The target is a bacterial DUF433 domain-containing protein.

Target sequence: MVDWRQHFTRDPNVCHGQLCAKGTRVLITNILDSLAEGATRDEILASYPSLRVEHVEAAMCYAAELAREESILPVTDL

Starting antibody Fv, numbered sequentially along each chain: VH: QVQLVQSGAEVKKPGESVKVSCKASGYDFDEPNDHWVRQAPGQGLEWMGWIINYYGSTQYNEKFKGRVTITADKSTSTAYMELSSLRSEDTAVYYCARRQGDDEYWGQGTTVTVSS VL: DIQMTQSPSSLSASVGDRVTITCKASQNVRDPVAWYQQKPGKAPKLLISSATHLQSGVPSRFSGSGSGTDFTLTISSLQPEDFATYFCQQRSPKSFTFGQGTKVEIK

Folding the sequences together gives this model.
């Protein structure tokens, strides 16, 4: 699994302190939202040409790690 | 430095096909994407589709559904756009564009004229 | 498909004028919006990507703003070489769409 920490940055001057793909101005949430809406990796790369495959893979790894944390709202509380 | 050179102008009859080539002369070790855009005389720009050269994945504008095919030959750094079942309204200049990171390069355009 | 409605279709302006061109998307596109300049007989030239990112070599008098549905290209002080047609493009993953263009002419 890709170490997503190496592929992200949080720079207040680039993305207003939000997580971005390293070396780009693309928010990780934009990558994840695109995936959730059914976009393929290659469609995302076409929309955001500054991205590389590693950025999209890292975003998925990040989301998977977040999903393993119990701090995410449990389904039974919905 | 990437430089894109497209194939020459073509005159076609309705019902025929045209295949336009777009060759890059720069060194390409990133995962570039190529897209095709056309412009009818006196009209705006119209996106036709893209290809991810490294993986060969494609996406097409639904307007051209079934008539456009975009391919690439990685060994020659050349992308191709083929438009079939030509109509007079397909008369246009056809452009290729290649993106590498924050950079974008355009071919010189290929004029395709469709007339009976 | 997402429609991009560009305003105005044409405008006349003098050198030194501030010029504003707008694009409205028919639905939320977030931020993958580009602006292009095109002169007669030439391929389009990318000016702005991701709504606000000025491309290398593009003069700082050009700027982009907006997100979601409303996007703006501004030329702060029009120069003689800026008389051209300008296009916006949305780049959502499923399809790309250009606006119809804005022709900027000398008054």

All structures and binding outcomes here are computed predictions, not measurements.

Round 1 makes heavy Tyr55Arg in CDR-H2 and ranks level with the starting design, which stays the parent. The tyrosine rests against target Val53, whereas the arginine forms a salt bridge with target Asp42. It also comes close to target Arg41, so repulsion may cancel the attraction.

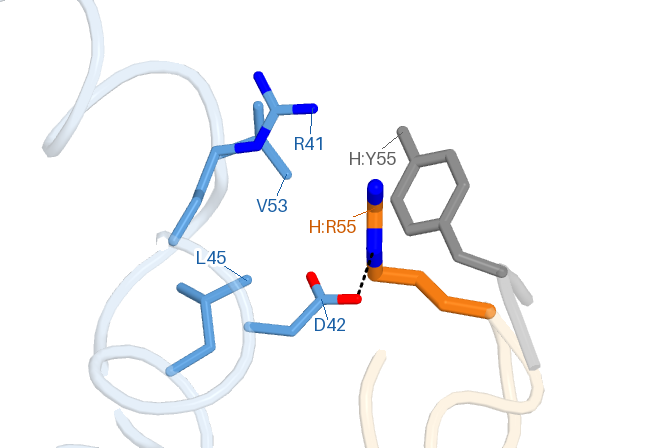
Heavy Tyr55Arg beside target Arg41, Asp42 and Val53, with the old side chain gray, the new one orange and target residues blue. The close-ups each come from a single predicted structure, whose polar contacts are dashed; some don't hold up in repeat predictions, and the text doesn't count them.

Round 2, heavy Trp50Asn in CDR-H2, leaves predicted binding about unchanged and is not kept. The indole covers target Asp42, Glu43 and Ala46, while asparagine only grazes Ala46. The salt bridge from heavy Asp30 to target Arg52 also goes. The contacts do not explain why these losses cost so little.

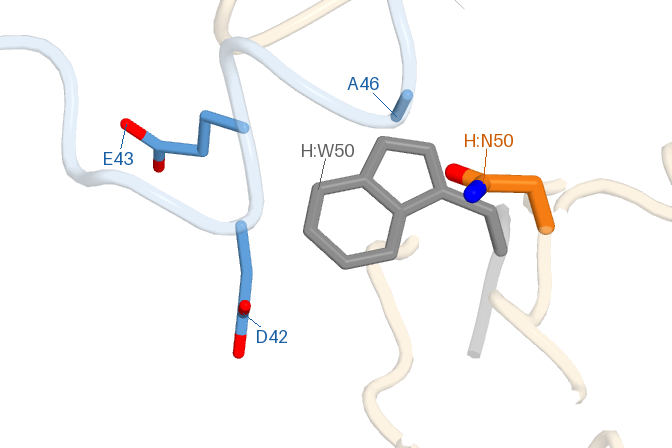
Heavy Trp50Asn with target Asp42, Glu43 and Ala46.

Round 3 pairs heavy Glu31Pro in CDR-H1 with light Asp31Leu in CDR-L1 and ranks worse. In the parent, heavy Glu31 skims target Arg52 and Val53, and light Asp31 hydrogen-bonds to target Asn30 and Tyr48. The variant has no reliable pose. Leucine cannot make those bonds and proline may strain its loop, so either could be responsible.

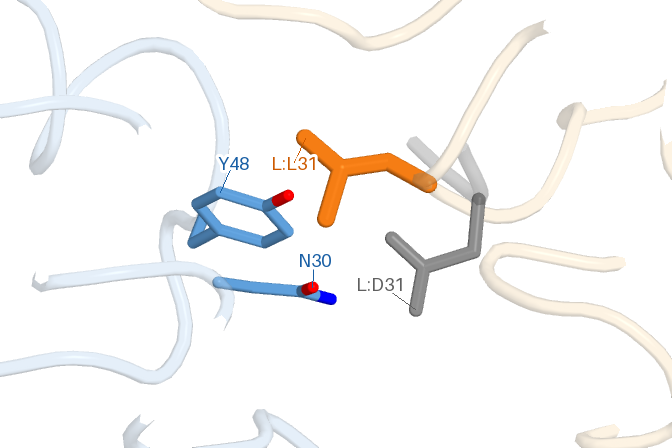
Light Asp31Leu, laid onto the parent's pose, with target Asn30 and Tyr48.

In round 4, heavy Gly101Leu in CDR-H3 and light Asp31Phe are predicted to weaken binding greatly. The glycine lies at the edge of target Pro49 and Ser50, and the aspartate faces polar groups. Hydrophobic bulk may suit one or both places poorly, though the modelled complex is too uncertain to tell.

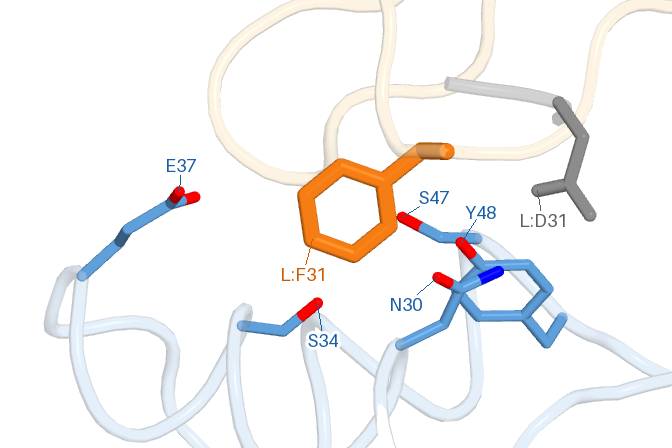
Light Asp31Phe, laid onto the parent's pose, among target Asn30, Ser34, Glu37, Ser47 and Tyr48.

Round 5 combines heavy Tyr55Phe, Ser57Arg and Gly101Leu and is far inferior by the score. Heavy Ser57, in CDR-H2, hydrogen-bonds to target Asp42 in the parent, a close contact that a long arginine may not fit. The variant cannot be placed with confidence. Gly101Leu recurring in a large loss makes it a suspect, but it is not tested alone.

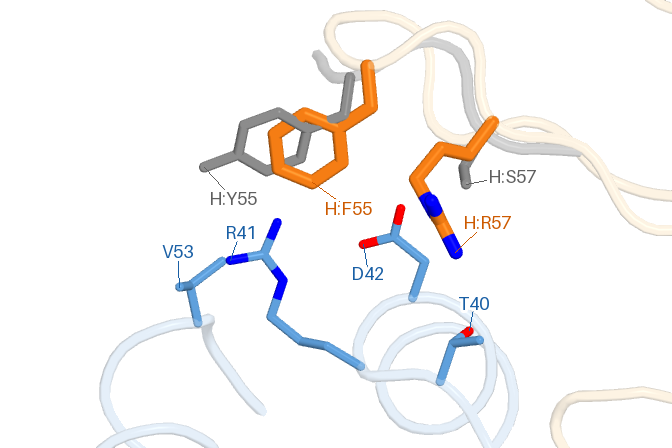
Heavy Tyr55Phe and Ser57Arg, laid onto the parent's pose, with target Thr40, Arg41, Asp42 and Val53.

Round 6 introduces light Pro32Leu in CDR-L1 and light His53Tyr in CDR-L2. The variant is predicted to bind more tightly and becomes the parent. Leucine keeps proline's contact with target Tyr48 and extends to Ser47. Tyrosine still lies against target Arg25, without histidine's hydrogen bond. Nearby, light Asp31 gives up its bonds to target Asn30 and Tyr48, and light Arg30 bonds to that tyrosine instead. Fuller packing plausibly outweighs the lost polar contacts, although neither mutation can be credited alone.

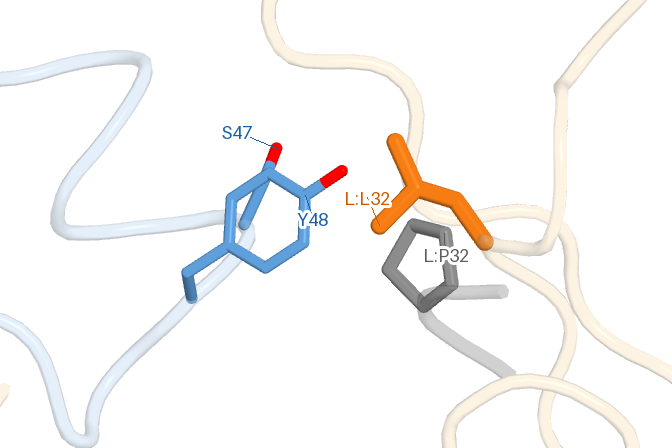
Light Pro32Leu with target Ser47 and Tyr48.

Round 7, heavy Trp50Lys with heavy Ile52Met, is predicted to destabilize the complex severely. The parent's CDR-H2 tryptophan and isoleucine meet over target Ala46, also touching Glu43 and Asp42 respectively. No dependable pose emerges. Since asparagine is tolerated at heavy position 50 in the earlier parent, loss of the indole is an incomplete explanation; the new charge or the flexible methionine may matter.

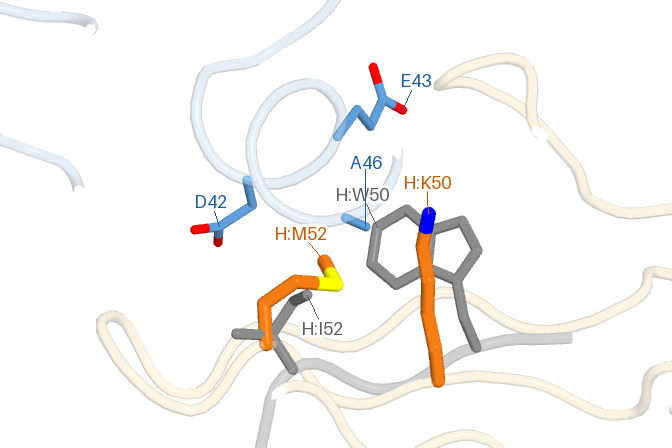
Heavy Trp50Lys and Ile52Met with target Asp42, Glu43 and Ala46.

Heavy Asn33Val in CDR-H1, with heavy Ser57Asn and Gln59Tyr in CDR-H2, ranks worse in round 8. The original residues hydrogen-bond to the target's Leu45 backbone, Asp42 and Glu43, in that order. The new contacts are uncertain, but valine's side chain cannot make such a bond, and the other replacements change the reach of their polar groups.

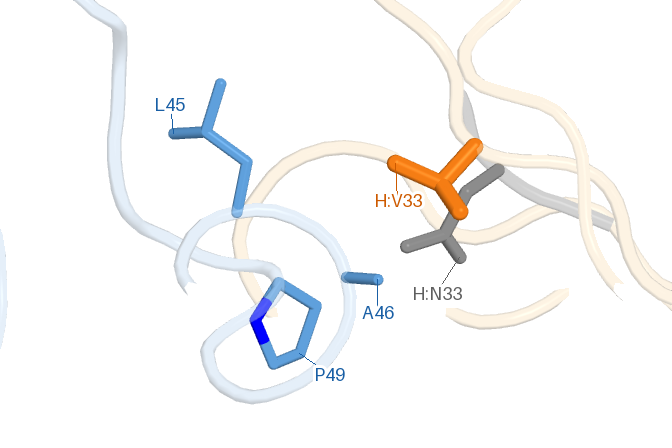
Heavy Asn33Val with target Leu45, Ala46 and Pro49.

Round 9 makes light Leu32Val and Tyr53Gly, and the variant is predicted to bind more weakly. Valine reaches target Tyr48 but no longer packs against Ser47, and glycine leaves target Arg25 almost uncovered. Light Asp31 regains its hydrogen bonds as light Arg30 loses its bond to target Tyr48. With round 6, this suggests that packing here is worth more than the aspartate's bonds.

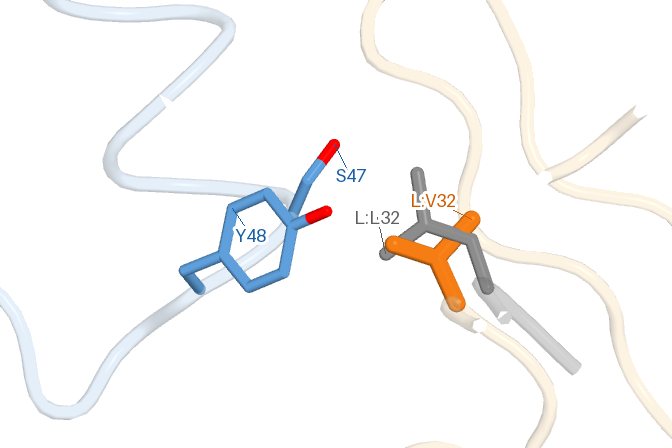
Light Leu32Val with target Ser47 and Tyr48.

Round 10 joins heavy Ser57Glu to the framework mutation light Ser49Lys and ranks far worse. Light Ser49 has no lasting target contact, while heavy Ser57 bonds to target Asp42. The variant's pose is unresolved. A glutamate beside that aspartate would probably be repelled, though the lysine may contribute too.

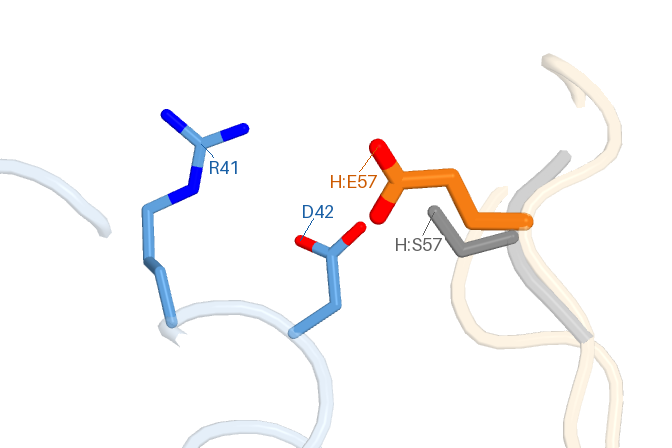
Heavy Ser57Glu, laid onto the parent's pose, with target Arg41 and Asp42.

In round 11, heavy Gln100Tyr in CDR-H3 makes no appreciable difference to the score, and the parent stands. Neither side chain holds a steady contact with the target, which likely explains the indifference.

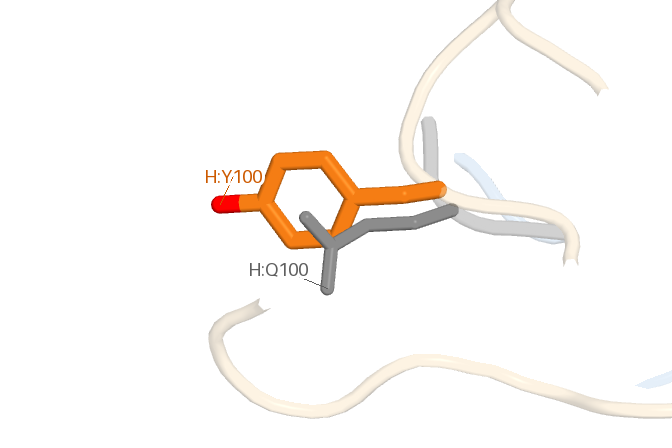
Heavy Gln100Tyr, with no target residue near enough to draw.

Round 12 tries light Leu32Phe with light Phe96Gly in CDR-L3 and is predicted to weaken binding sharply. In the parent, the leucine fits against target Ser47 and Tyr48, and the phenylalanine against target Ala46. A ring may crowd the first site and glycine may leave a hollow at the second, but there is no trustworthy pose to confirm either.

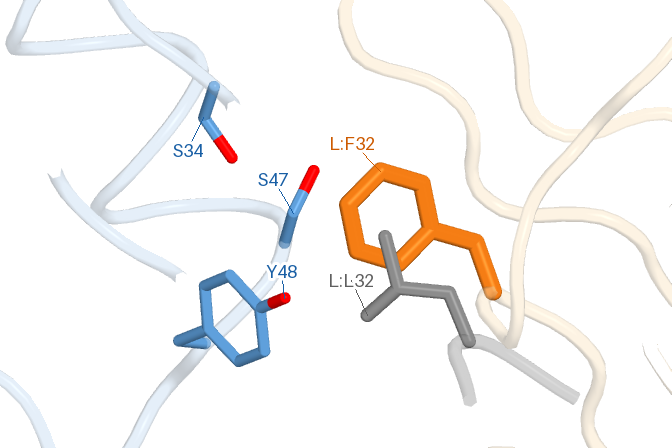
Light Leu32Phe with target Ser34, Ser47 and Tyr48.

Round 13, combining heavy Ile52Arg with light Arg30Phe and Leu32Phe, is far inferior by the score. Light Arg30 hydrogen-bonds to target Ser34 and Tyr48 and pairs with Glu37, none of which phenylalanine can do. The heavy mutation also puts a charge where isoleucine covers target Ala46. With the new pose uncertain, any of these changes could drive the loss.

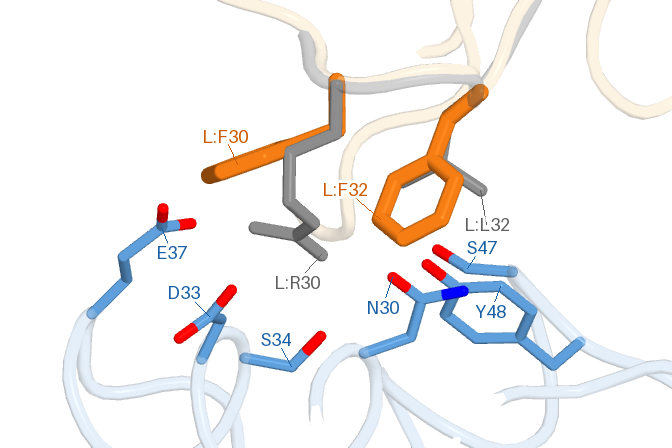
Light Arg30Phe and Leu32Phe, laid onto the parent's pose, with target Ser34, Glu37, Ser47 and Tyr48.

Round 14 makes heavy Gln100Tyr and Gly101Asp along with light Arg91Gln in CDR-L3. The set is predicted to strengthen binding and passes into the parent. Where glycine only brushes target Pro49 and Ser50, aspartate forms a salt bridge with target Arg52, which the tyrosine now just reaches. Light position 91 keeps its hydrogen bond to target Ser47, made through its own backbone. The salt bridge is an appealing explanation, as Gln100Tyr alone is neutral, but a contribution from Arg91Gln cannot be excluded.

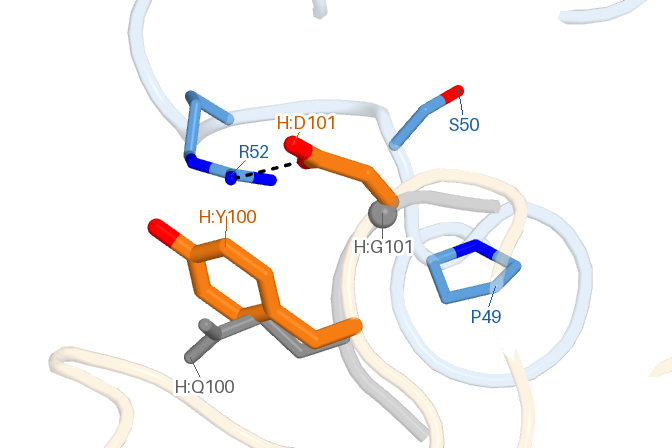
Heavy Gln100Tyr and Gly101Asp with target Pro49, Ser50 and Arg52.

Heavy Gln59Ser and light Ser50Tyr, in round 15, rank about even with the new parent and are not kept. The shorter heavy side chain loses its hydrogen bond to target Glu43. In CDR-L2, a serine that hardly meets target Arg25 becomes a tyrosine lying against target Tyr48. The gain and loss may offset each other, or both may be minor.

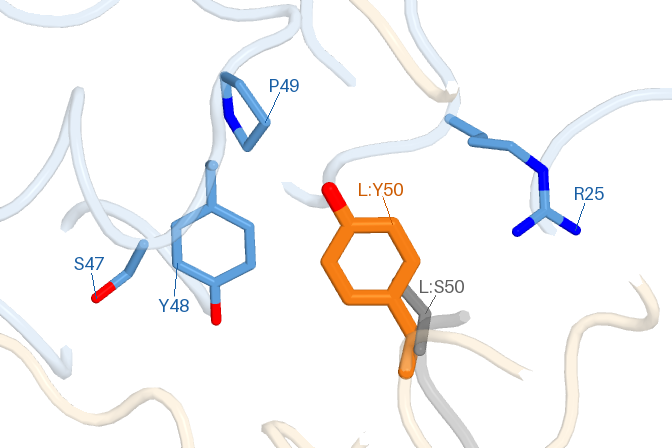
Light Ser50Tyr with target Arg25, Ser47, Tyr48 and Pro49.

Round 16, light Pro93Leu in CDR-L3, is predicted to bind about as tightly as the parent, which is retained. Proline contacts target Glu43; leucine adds target Ala39 and Ile44, and its backbone bonds to target Ser47. Why the broader contact brings no benefit is unclear.

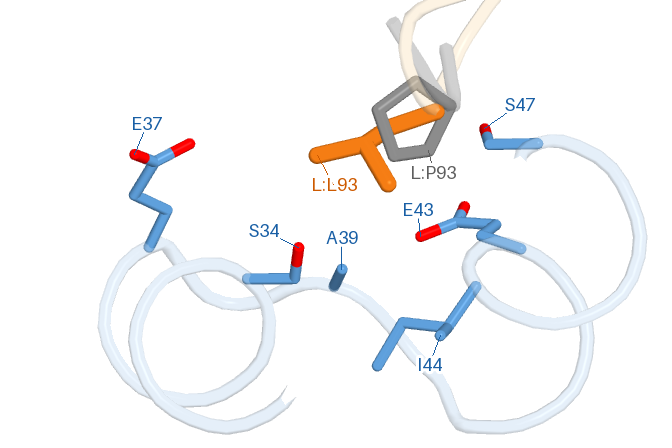
Light Pro93Leu with target Ala39, Glu43, Ile44 and Ser47.

In round 17, heavy Tyr55Ser is predicted to stabilize the complex and is carried forward. In this parent the tyrosine no longer has a steady target contact, whereas serine hydrogen-bonds to target Asp42. Heavy Tyr54 also settles against target Val53 and heavy Tyr100 against target Arg52, while heavy Gln59 loses its bond to target Glu43. Arginine reaches the same aspartate in round 1 without a gain, so a small, neutral donor may be what lets the loop seat well.

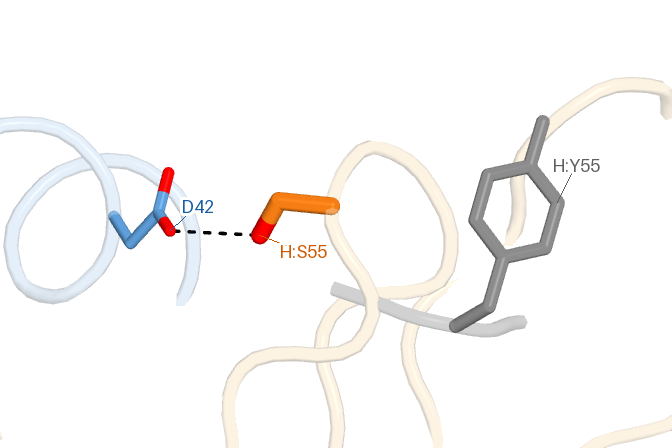
Heavy Tyr55Ser with target Asp42, the earlier binder laid onto the new pose.

Round 18 combines heavy Arg99Thr and Tyr100Gln in CDR-H3 with light Lys94Tyr in CDR-L3 and ranks far worse. Arginine bonds to the backbone of target Ala46 and lies along Pro49, while threonine scarcely reaches the proline. Glutamine stays against target Arg52 but loses the hydrogen bond. Light Tyr94 trades lysine's salt bridge with target Glu43 for bonds to the target backbone at Glu37 and Ala39, and heavy Gln59 bonds to Glu43 again. These gains apparently cannot replace what is lost, although the mutations are not tested separately.

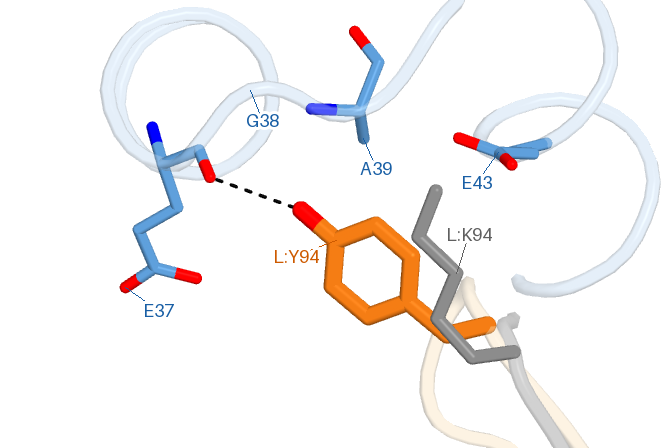
Light Lys94Tyr with target Glu37, Gly38, Ala39 and Glu43.

The best design is the parent from round 17, carrying heavy Tyr55Ser, Gln100Tyr and Gly101Asp and light Pro32Leu, His53Tyr and Arg91Gln. It ranks far better than the start, and its interface is predicted with moderate confidence.

Final sequence: VH: QVQLVQSGAEVKKPGESVKVSCKASGYDFDEPNDHWVRQAPGQGLEWMGWIINYSGSTQYNEKFKGRVTITADKSTSTAYMELSSLRSEDTAVYYCARRYDDDEYWGQGTTVTVSS VL: DIQMTQSPSSLSASVGDRVTITCKASQNVRDLVAWYQQKPGKAPKLLISSATYLQSGVPSRFSGSGSGTDFTLTISSLQPEDFATYFCQQQSPKSFTFGQGTKVEIK

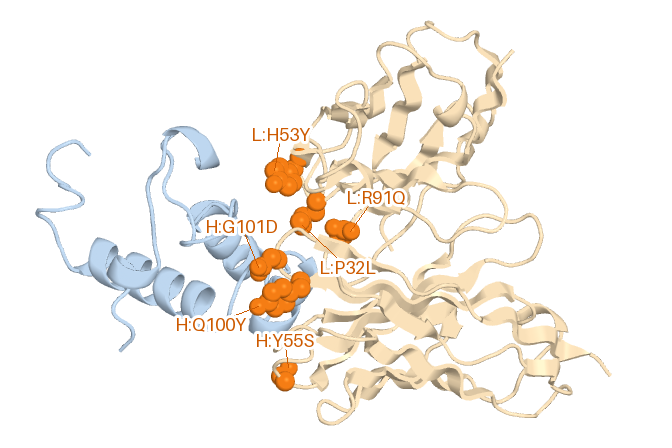
The final complex, with the target pale blue, the binder pale orange and side chains that differ from the start as orange spheres.

The predictions favor a binder that meets this target's charges with matched partners and covers the surface between them. On the heavy chain, that means small hydroxyl side chains at 55 and 57 for target Asp42, and tyrosine at 100 with aspartate at 101 for target Arg52. Heavy Asn33 and Arg99 supply hydrogen bonds to the target backbone at Leu45 and Ala46, where heavy Ile52 adds hydrophobic cover. On the light chain, the favored design keeps positive Arg30 and Lys94 opposite target Glu37 and Glu43, with leucine at 32 against target Ser47 and Tyr48 and an aromatic ring at 53 against target Arg25.

What to avoid is less certain, because every loss comes from combined mutations. The predictions disfavor variants with longer or charged residues at heavy 57, leucine at heavy 101, hydrophobic residues at light 31 or phenylalanine at light 32, and those that give up the basic residues above. Extra contact alone, as at light 93, is not enough to improve predicted binding.